User: The target is a response regulator from a Nitrososphaerota archaeon.

Target sequence: MEENGSLKTMIVDDEEDNLSLYKDYLSSKGHQVTSSLTANNIMDEYENTHPDITIIDYKLPGKDGIDAAIELLTKYPSAPILFVTAYDNLNKEILRNHIFENKHIDILLKPVKLIKIETCMFNLVYKDKDSIIPHLRN

Starting minibinder: MLEERIRELLDEYEEEVRRRGPSEEAAARYVARVEEALEGKSEAELRRALDVNFELQDEAGRISKGTILQRKTIAAALERQ

Predicted structure:
Amino acid sequence: MEENGSLKTMIVDDEEDNLSLYKDYLSSKGHQVTSSLTANNIMDEYENTHPDITIIDYKLPGKDGIDAAIELLTKYPSAPILFVTAYDNLNKEILRNHIFENKHIDILLKPVKLIKIETCMFNLVYKDKDSIIPHLRN
Amino acid sequence: MLEERIRELLDEYEEEVRRRGPSEEAAARYVARVEEALEGKSEAELRRALDVNFELQDEAGRISKGTILQRKTIAAALERQ
């Protein structure tokens, strides 16, 4: 499958080494990356940058990743969101909350290969999303 | 080959850290050896080395100082291109 090219990517993770790795990798693939250590200003950052996709960890100090995703999806129901997290019960929390139904979301559990992150970004942005929920049941 | 050399340097550094723990002296020596290996390399060779670094990161399965230091060193060499 041929890739569609550069994406504007917003990344939120409270581990500086994670942000540096993801930013360096995705930038090396031609994506435009903004990053933050917190989700506290997520809506302002989203509205200032208009990213094609938001990558976010669930376990964040302050506003956690699921609350940030709910905030984004409440105003921008079509926003693509990719969770990259070590928290393996997140899929159950997502399946229980109706705001995530028929949304462009996916979850990757750490440790995750870098190529997998980019593949899921393209799937969420370009592909039909109506089957995304089934693979969350792993 | 540069790709083989950067893998060797990472393996040696990671083994030293595994045996003796991290130290500023070991990290500085490792960075200097990476810098030496990158001298005179073309932009294309340096970009391939960066890709190999991401592959090494994926193989390790977690973020390590050795892959971070190497990546920053390669990136600095690319900036001078």

All structures and binding outcomes here are computed, not measured.

Does the binder replacement p.Ile63Leu make it a weaker binder of the target?

Advisor: Yes, it is predicted to be far weaker. Ile63, in a binder loop, rests against target Asp17, Asn18 and Leu21, but with leucine no reliable complex emerges. The two side chains are the same size, so branching probably matters. The starting design remains the current lead.

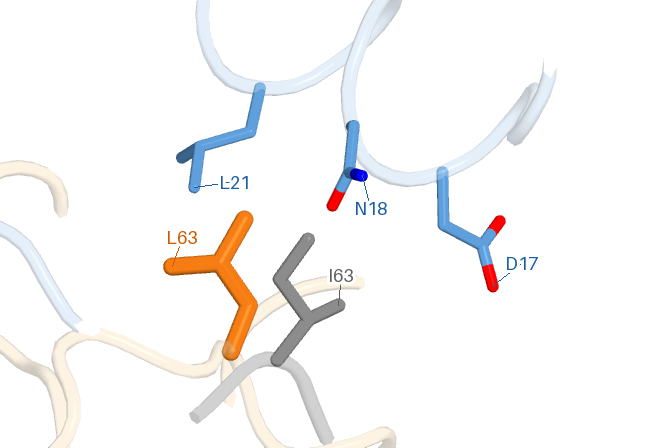
The p.Ile63Leu variant overlaid on the earlier pose, with the old side chain gray, the new one orange, and target Asp17, Asn18 and Leu21 blue. The close-ups each come from a single predicted structure, whose polar contacts are dashed; the text goes by what most predictions agree on, which may be fewer bonds.

User: How does p.Leu50Tyr fare compared with the current lead?

Advisor: It fares better in the prediction and becomes the current lead. On binder helix 3, Leu50 only grazes target Ser28, while the longer tyrosine also brushes Asp24. Binder Ile63 meanwhile loses its packing against target Leu21, so the contacts do not clearly explain the gain.

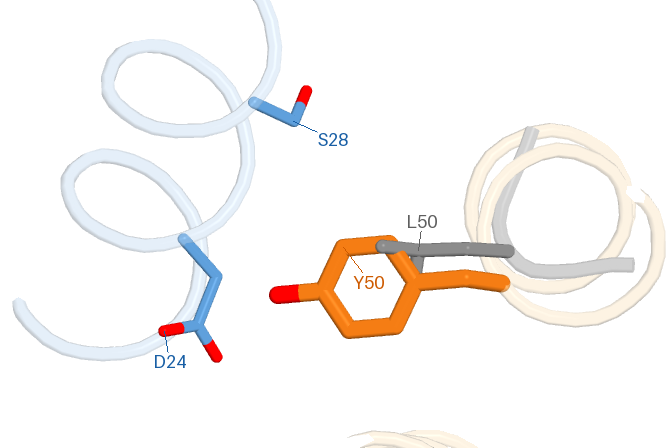
The p.Leu50Tyr replacement beside target Asp24 and Ser28.

User: Do p.Arg18Ala, p.Tyr50Leu and p.Ala75Ile together leave binding intact?

Advisor: Yes, and predicted binding improves, so all three carry forward. Position 18, on binder helix 1, has no lasting target contact either way, and the restored Leu50 just skims target Ser28. On helix 4, Ile75 leans on target Asp24, which alanine did not reach. Binder Asp51 gains a salt bridge to target Lys29, and binder Ile63 and Arg71 pick up packing against target Leu21. The larger side chain at 75 may help, but no replacement is tested alone.

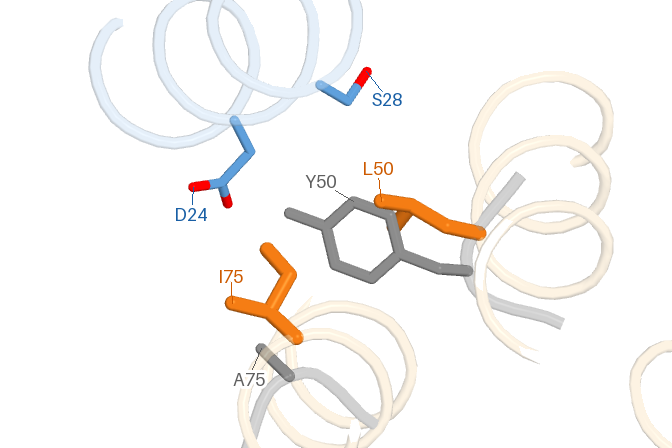
The p.Tyr50Leu and p.Ala75Ile replacements with target Asp24 and Ser28.

User: Does binding get worse or better with p.Asp51Tyr, p.Asp58Asn and p.Ile63Leu?

Advisor: Much worse, according to the prediction, which finds no convincing bound arrangement. Tyrosine cannot keep Asp51's salt bridge to target Lys29. Asp58, also on helix 3, lies against target Lys113 and Leu114 and hydrogen-bonds to the Leu114 backbone; asparagine removes its charge. Since p.Ile63Leu was very damaging alone, the cost of the other two is unclear.

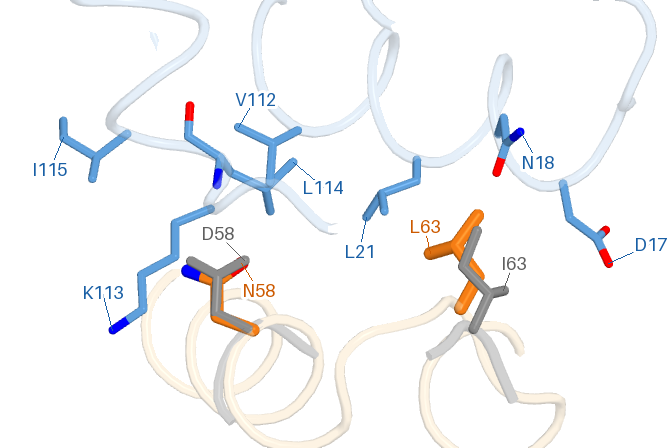
The p.Ile63Leu and p.Asp58Asn replacements overlaid on the earlier pose, near target Asp17, Asn18, Leu21, Lys113 and Leu114.

User: And p.Lys65Leu: good idea or bad idea for binding?

Advisor: Bad idea; predicted binding drops, so Lys65 stays. Neither side chain at this helix 4 position holds a contact with the target, which leaves the loss unexplained.

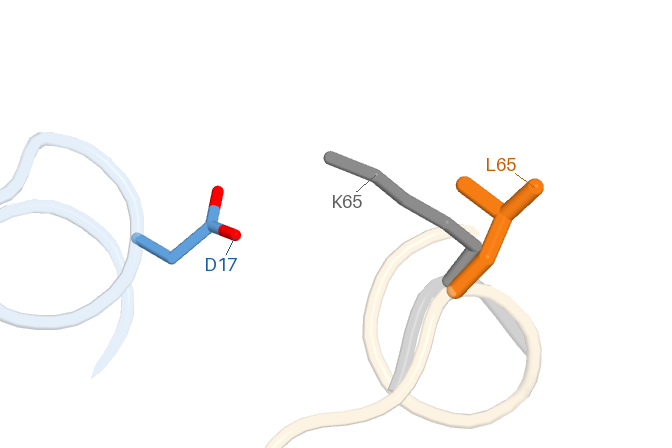
The p.Lys65Leu replacement with target Asp17.

User: Does p.Arg71His make this a weaker binder?

Advisor: Yes, far weaker in the prediction. Arg71, on binder helix 4, lies along target Leu21 and Asp24 and forms a salt bridge with the latter. The histidine variant cannot be placed reliably, plausibly because a shorter, mostly neutral ring is a poor partner for that carboxylate.

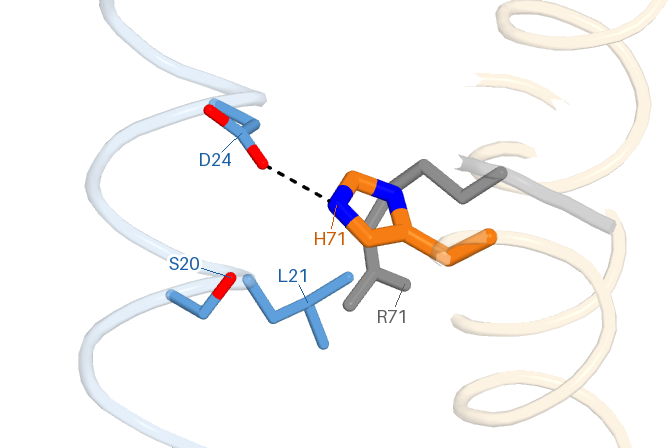
The p.Arg71His replacement with target Ser20, Leu21 and Asp24.

User: How does p.Arg71Lys fare against the current lead?

Advisor: It is predicted to fare far worse, with no dependable binding mode. Lysine keeps the positive charge, so charge alone seems insufficient. Arginine's reach and flat guanidinium group may be what let it cover target Leu21 while pairing with Asp24. Arg71 stays.

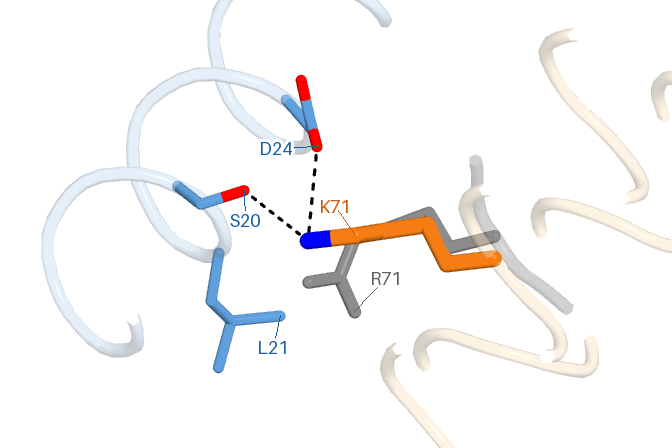
The p.Arg71Lys replacement with target Ser20, Leu21 and Asp24.

User: Does p.Phe54Tyr leave binding intact?

Advisor: No, it severely impairs modelled binding. Phe54, on binder helix 3, nestles among target Leu21, Asp24, Tyr25 and Leu114, whereas the tyrosine variant finds no clear fit. The added hydroxyl may be too bulky or too polar for this largely hydrophobic patch.

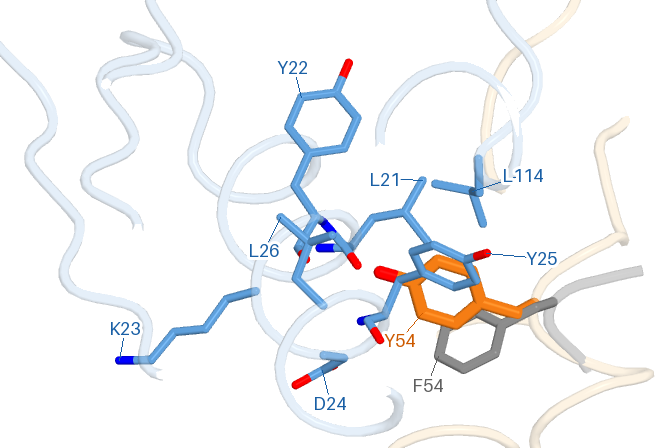
The p.Phe54Tyr variant overlaid on the earlier pose, among target residues including Leu21, Asp24, Tyr25 and Leu114.

User: Does binding get worse or better with p.Gln70Leu?

Advisor: Better, the prediction says, and this step gives the new current lead. Position 70, on helix 4, makes no sustained target contact before or after. However, neighbouring Arg71 gains a hydrogen bond to target Ser20, and binder Asp58 gains a backbone hydrogen bond to target Lys113. Leucine may act indirectly by steadying the binder's fold.

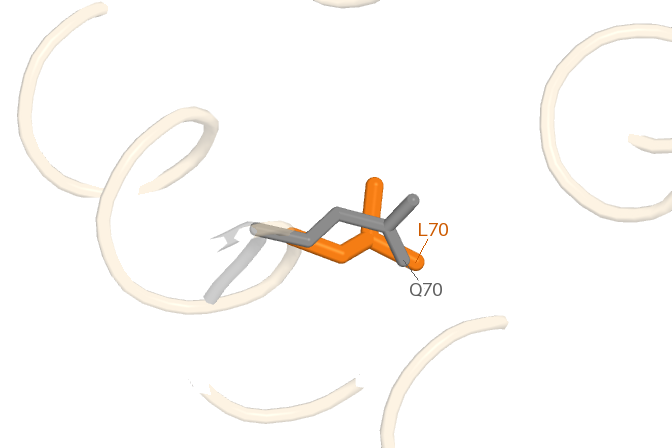
The p.Gln70Leu replacement, with no target residue near enough to draw.

User: Next, p.Asp51Arg, p.Ile63Tyr and p.Lys72Asp: good idea or bad idea?

Advisor: Bad idea; predicted binding drops sharply, and no credible complex forms. In the current lead, Lys72 on helix 4 hydrogen-bonds to target Ser20 and forms a salt bridge with Asp24, while binder Asp51 pairs with target Lys29. Both reversals would bring like charges together, and tyrosine may crowd Ile63's site at target Asp17, Asn18 and Leu21. Their effects cannot be separated.

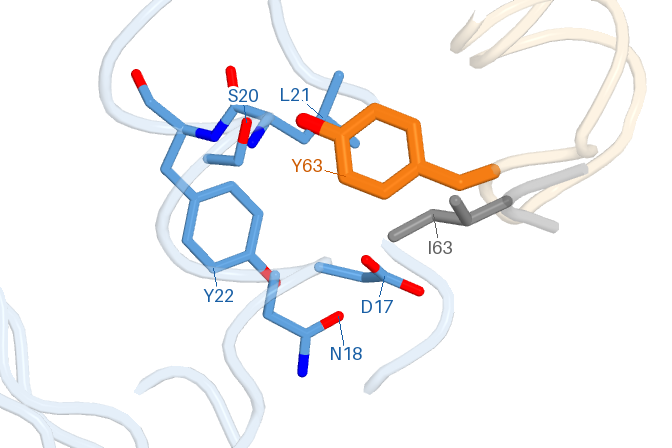
The p.Ile63Tyr replacement overlaid on the earlier pose, near target Asp17, Asn18, Ser20, Leu21 and Tyr22.

User: Do p.Leu50His, p.Ile63Gln and p.Lys72Asp make this a weaker binder?

Advisor: Yes, it is expected to be much weaker, and its position on the target becomes uncertain. Histidine alters only a glancing contact with target Ser28, but glutamine puts a polar group beside target Leu21, and aspartate would face target Asp24. Those two look likelier causes, though this step isolates neither.

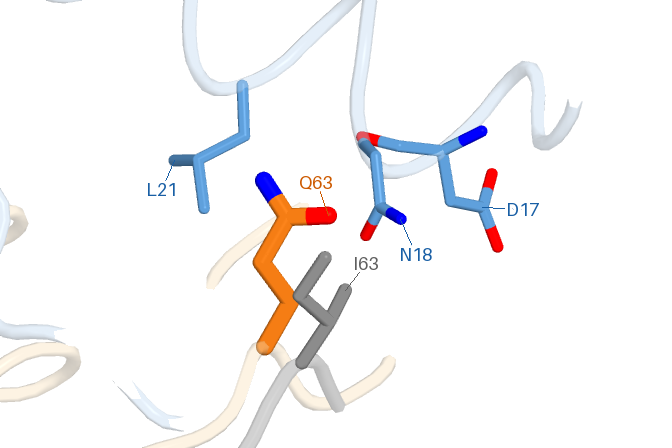
The p.Ile63Gln replacement overlaid on the earlier pose, with target Asp17, Asn18 and Leu21.

User: How does the variant with p.Gln57Ile, p.Arg71Lys and p.Ile75Thr fare?

Advisor: It fares far worse in the prediction, with no trustworthy placement. Gln57 on binder helix 3 touches target Leu21, Arg71 engages target Ser20, Leu21 and Asp24, and Ile75 sits against that same Asp24. Lysine at 71 was already very harmful alone, so little can be concluded about branching at 57 or a smaller, polar residue at 75.

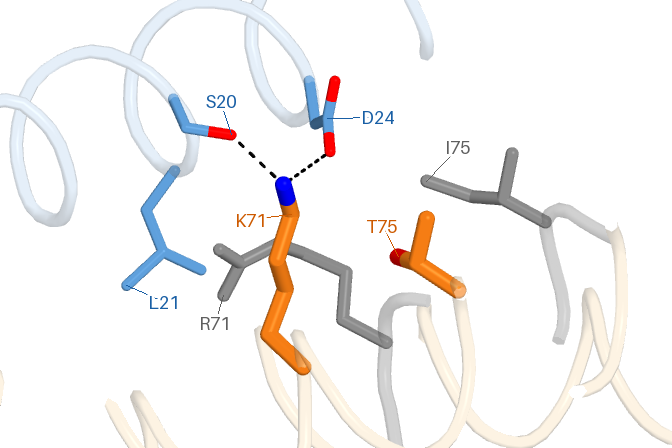
The p.Arg71Lys and p.Ile75Thr replacements with target Ser20, Leu21 and Asp24.

User: Does p.Ala44Glu leave binding intact?

Advisor: Yes, predicted binding is essentially untouched. Neither residue at this helix 3 position engages the target steadily, which may be why the added charge is tolerated. Binder Asp58 loses its backbone hydrogen bond to target Lys113 at no evident cost. The current lead keeps Ala44.

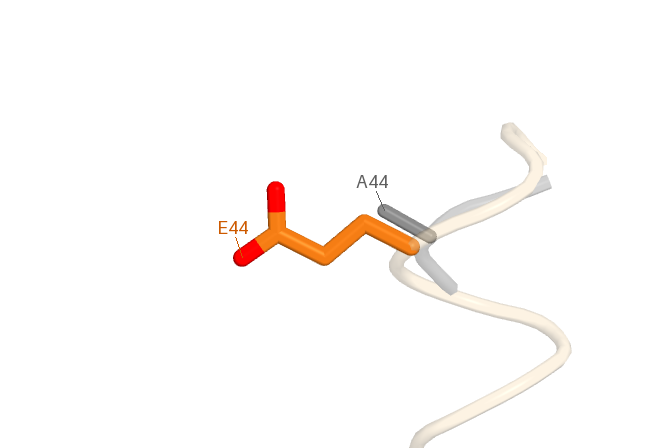
The p.Ala44Glu replacement, with no target residue close enough to show.

User: Does binding get worse or better with p.Tyr30Phe?

Advisor: Most likely neither, going by the prediction. Position 30, on binder helix 2, has no persistent target contact with or without the hydroxyl. The backbone hydrogen bond between binder Asp58 and target Lys113 again disappears, suggesting it is dispensable. Tyr30 is retained.

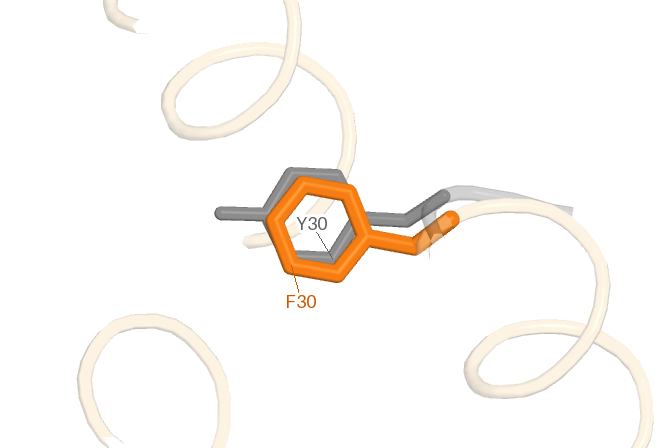
The p.Tyr30Phe replacement, with no target residue within drawing range.

User: And p.Glu39Ser: good idea or bad idea?

Advisor: Neither, really. Computed binding holds steady. Glutamate and serine both lack a stable target contact from this binder loop, so the lost charge appears unimportant. The current lead is unchanged.

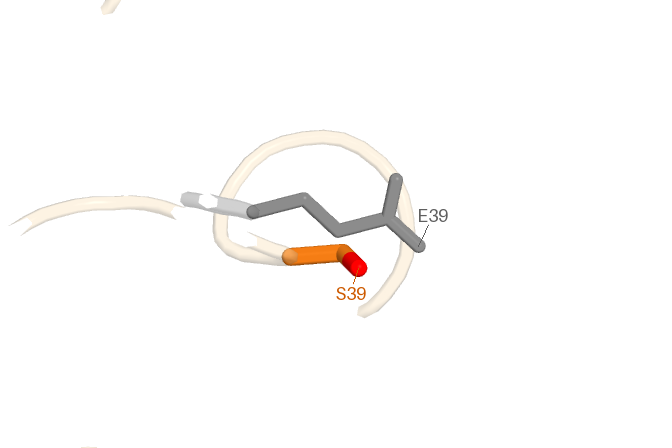
The p.Glu39Ser replacement, with no target residue near enough to appear.

User: Do p.Phe54Tyr, p.Ile63Gly and p.Arg71Thr make this a weaker binder?

Advisor: Yes, far weaker as modelled, with no well-defined complex. Tyrosine adds a hydroxyl to the ring lying against target Tyr25 and Leu114, glycine removes the side chain covering target Asp17, Asn18 and Leu21, and threonine cannot form a salt bridge with target Asp24. Each could contribute, although p.Phe54Tyr alone already caused a large loss.

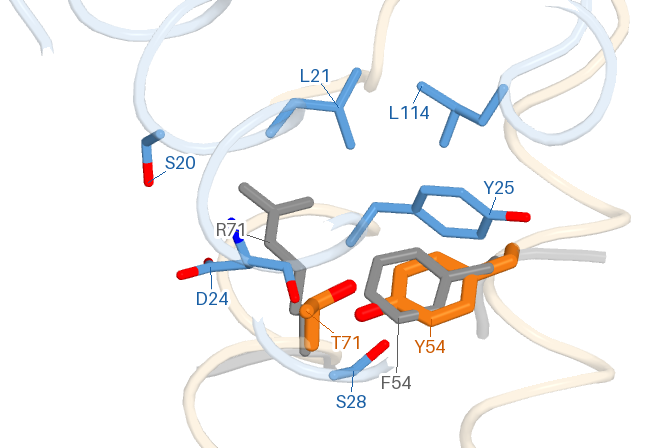
The p.Phe54Tyr and p.Arg71Thr replacements with target Ser20, Leu21, Asp24, Tyr25, Ser28 and Leu114.

User: Which design comes out best overall?

Advisor: The one carrying p.Arg18Ala, p.Gln70Leu and p.Ala75Ile. It is predicted to bind far better than the starting design, and its interface is modelled with confidence.

Final sequence: MLEERIRELLDEYEEEVARRGPSEEAAARYVARVEEALEGKSEAELRRALDVNFELQDEAGRISKGTILLRKTIIAALERQ

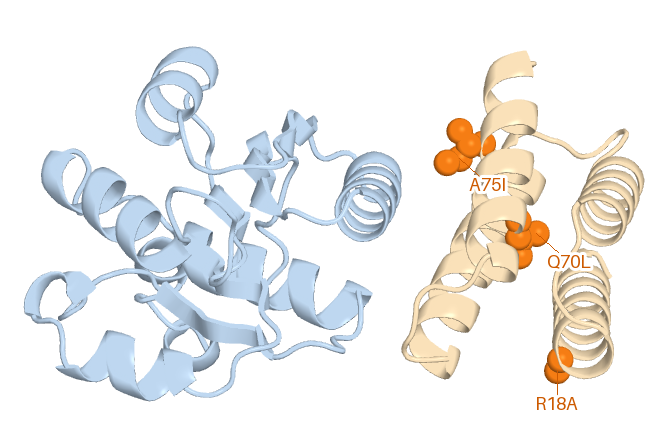
The whole final complex, with the target pale blue, the binder pale orange, and side chains that differ from the start as orange spheres.

User: What does this target want from a binder?

Advisor: The predictions favor closely fitted hydrophobic side chains around target Leu21, bordered by complementary charges. Binder Phe54 supplies a plain aromatic ring, Ile63 a beta-branched aliphatic group, and Arg71 a long, positive side chain reaching target Ser20 and Asp24.

Around that core, the favored design pairs binder Lys72 with target Asp24, and binder Asp51 with target Lys29, while binder Asp58 hydrogen-bonds to the backbone of target Leu114. Binder Gln57, Ile68 and Ile75 add packing against target Leu21, Asp17 and Asp24, respectively. None of these supporting positions is tested alone. Away from direct contact, the predictions prefer leucine to glutamine at binder position 70, and are indifferent to the replacements tried at 30, 39 and 44.

They argue against leucine at 65 and, less certainly, against charge reversals at 51 and 72. Above all, they disfavor changing Phe54, Ile63 or Arg71, where even the close relatives tyrosine, leucine and lysine sharply reduce predicted binding.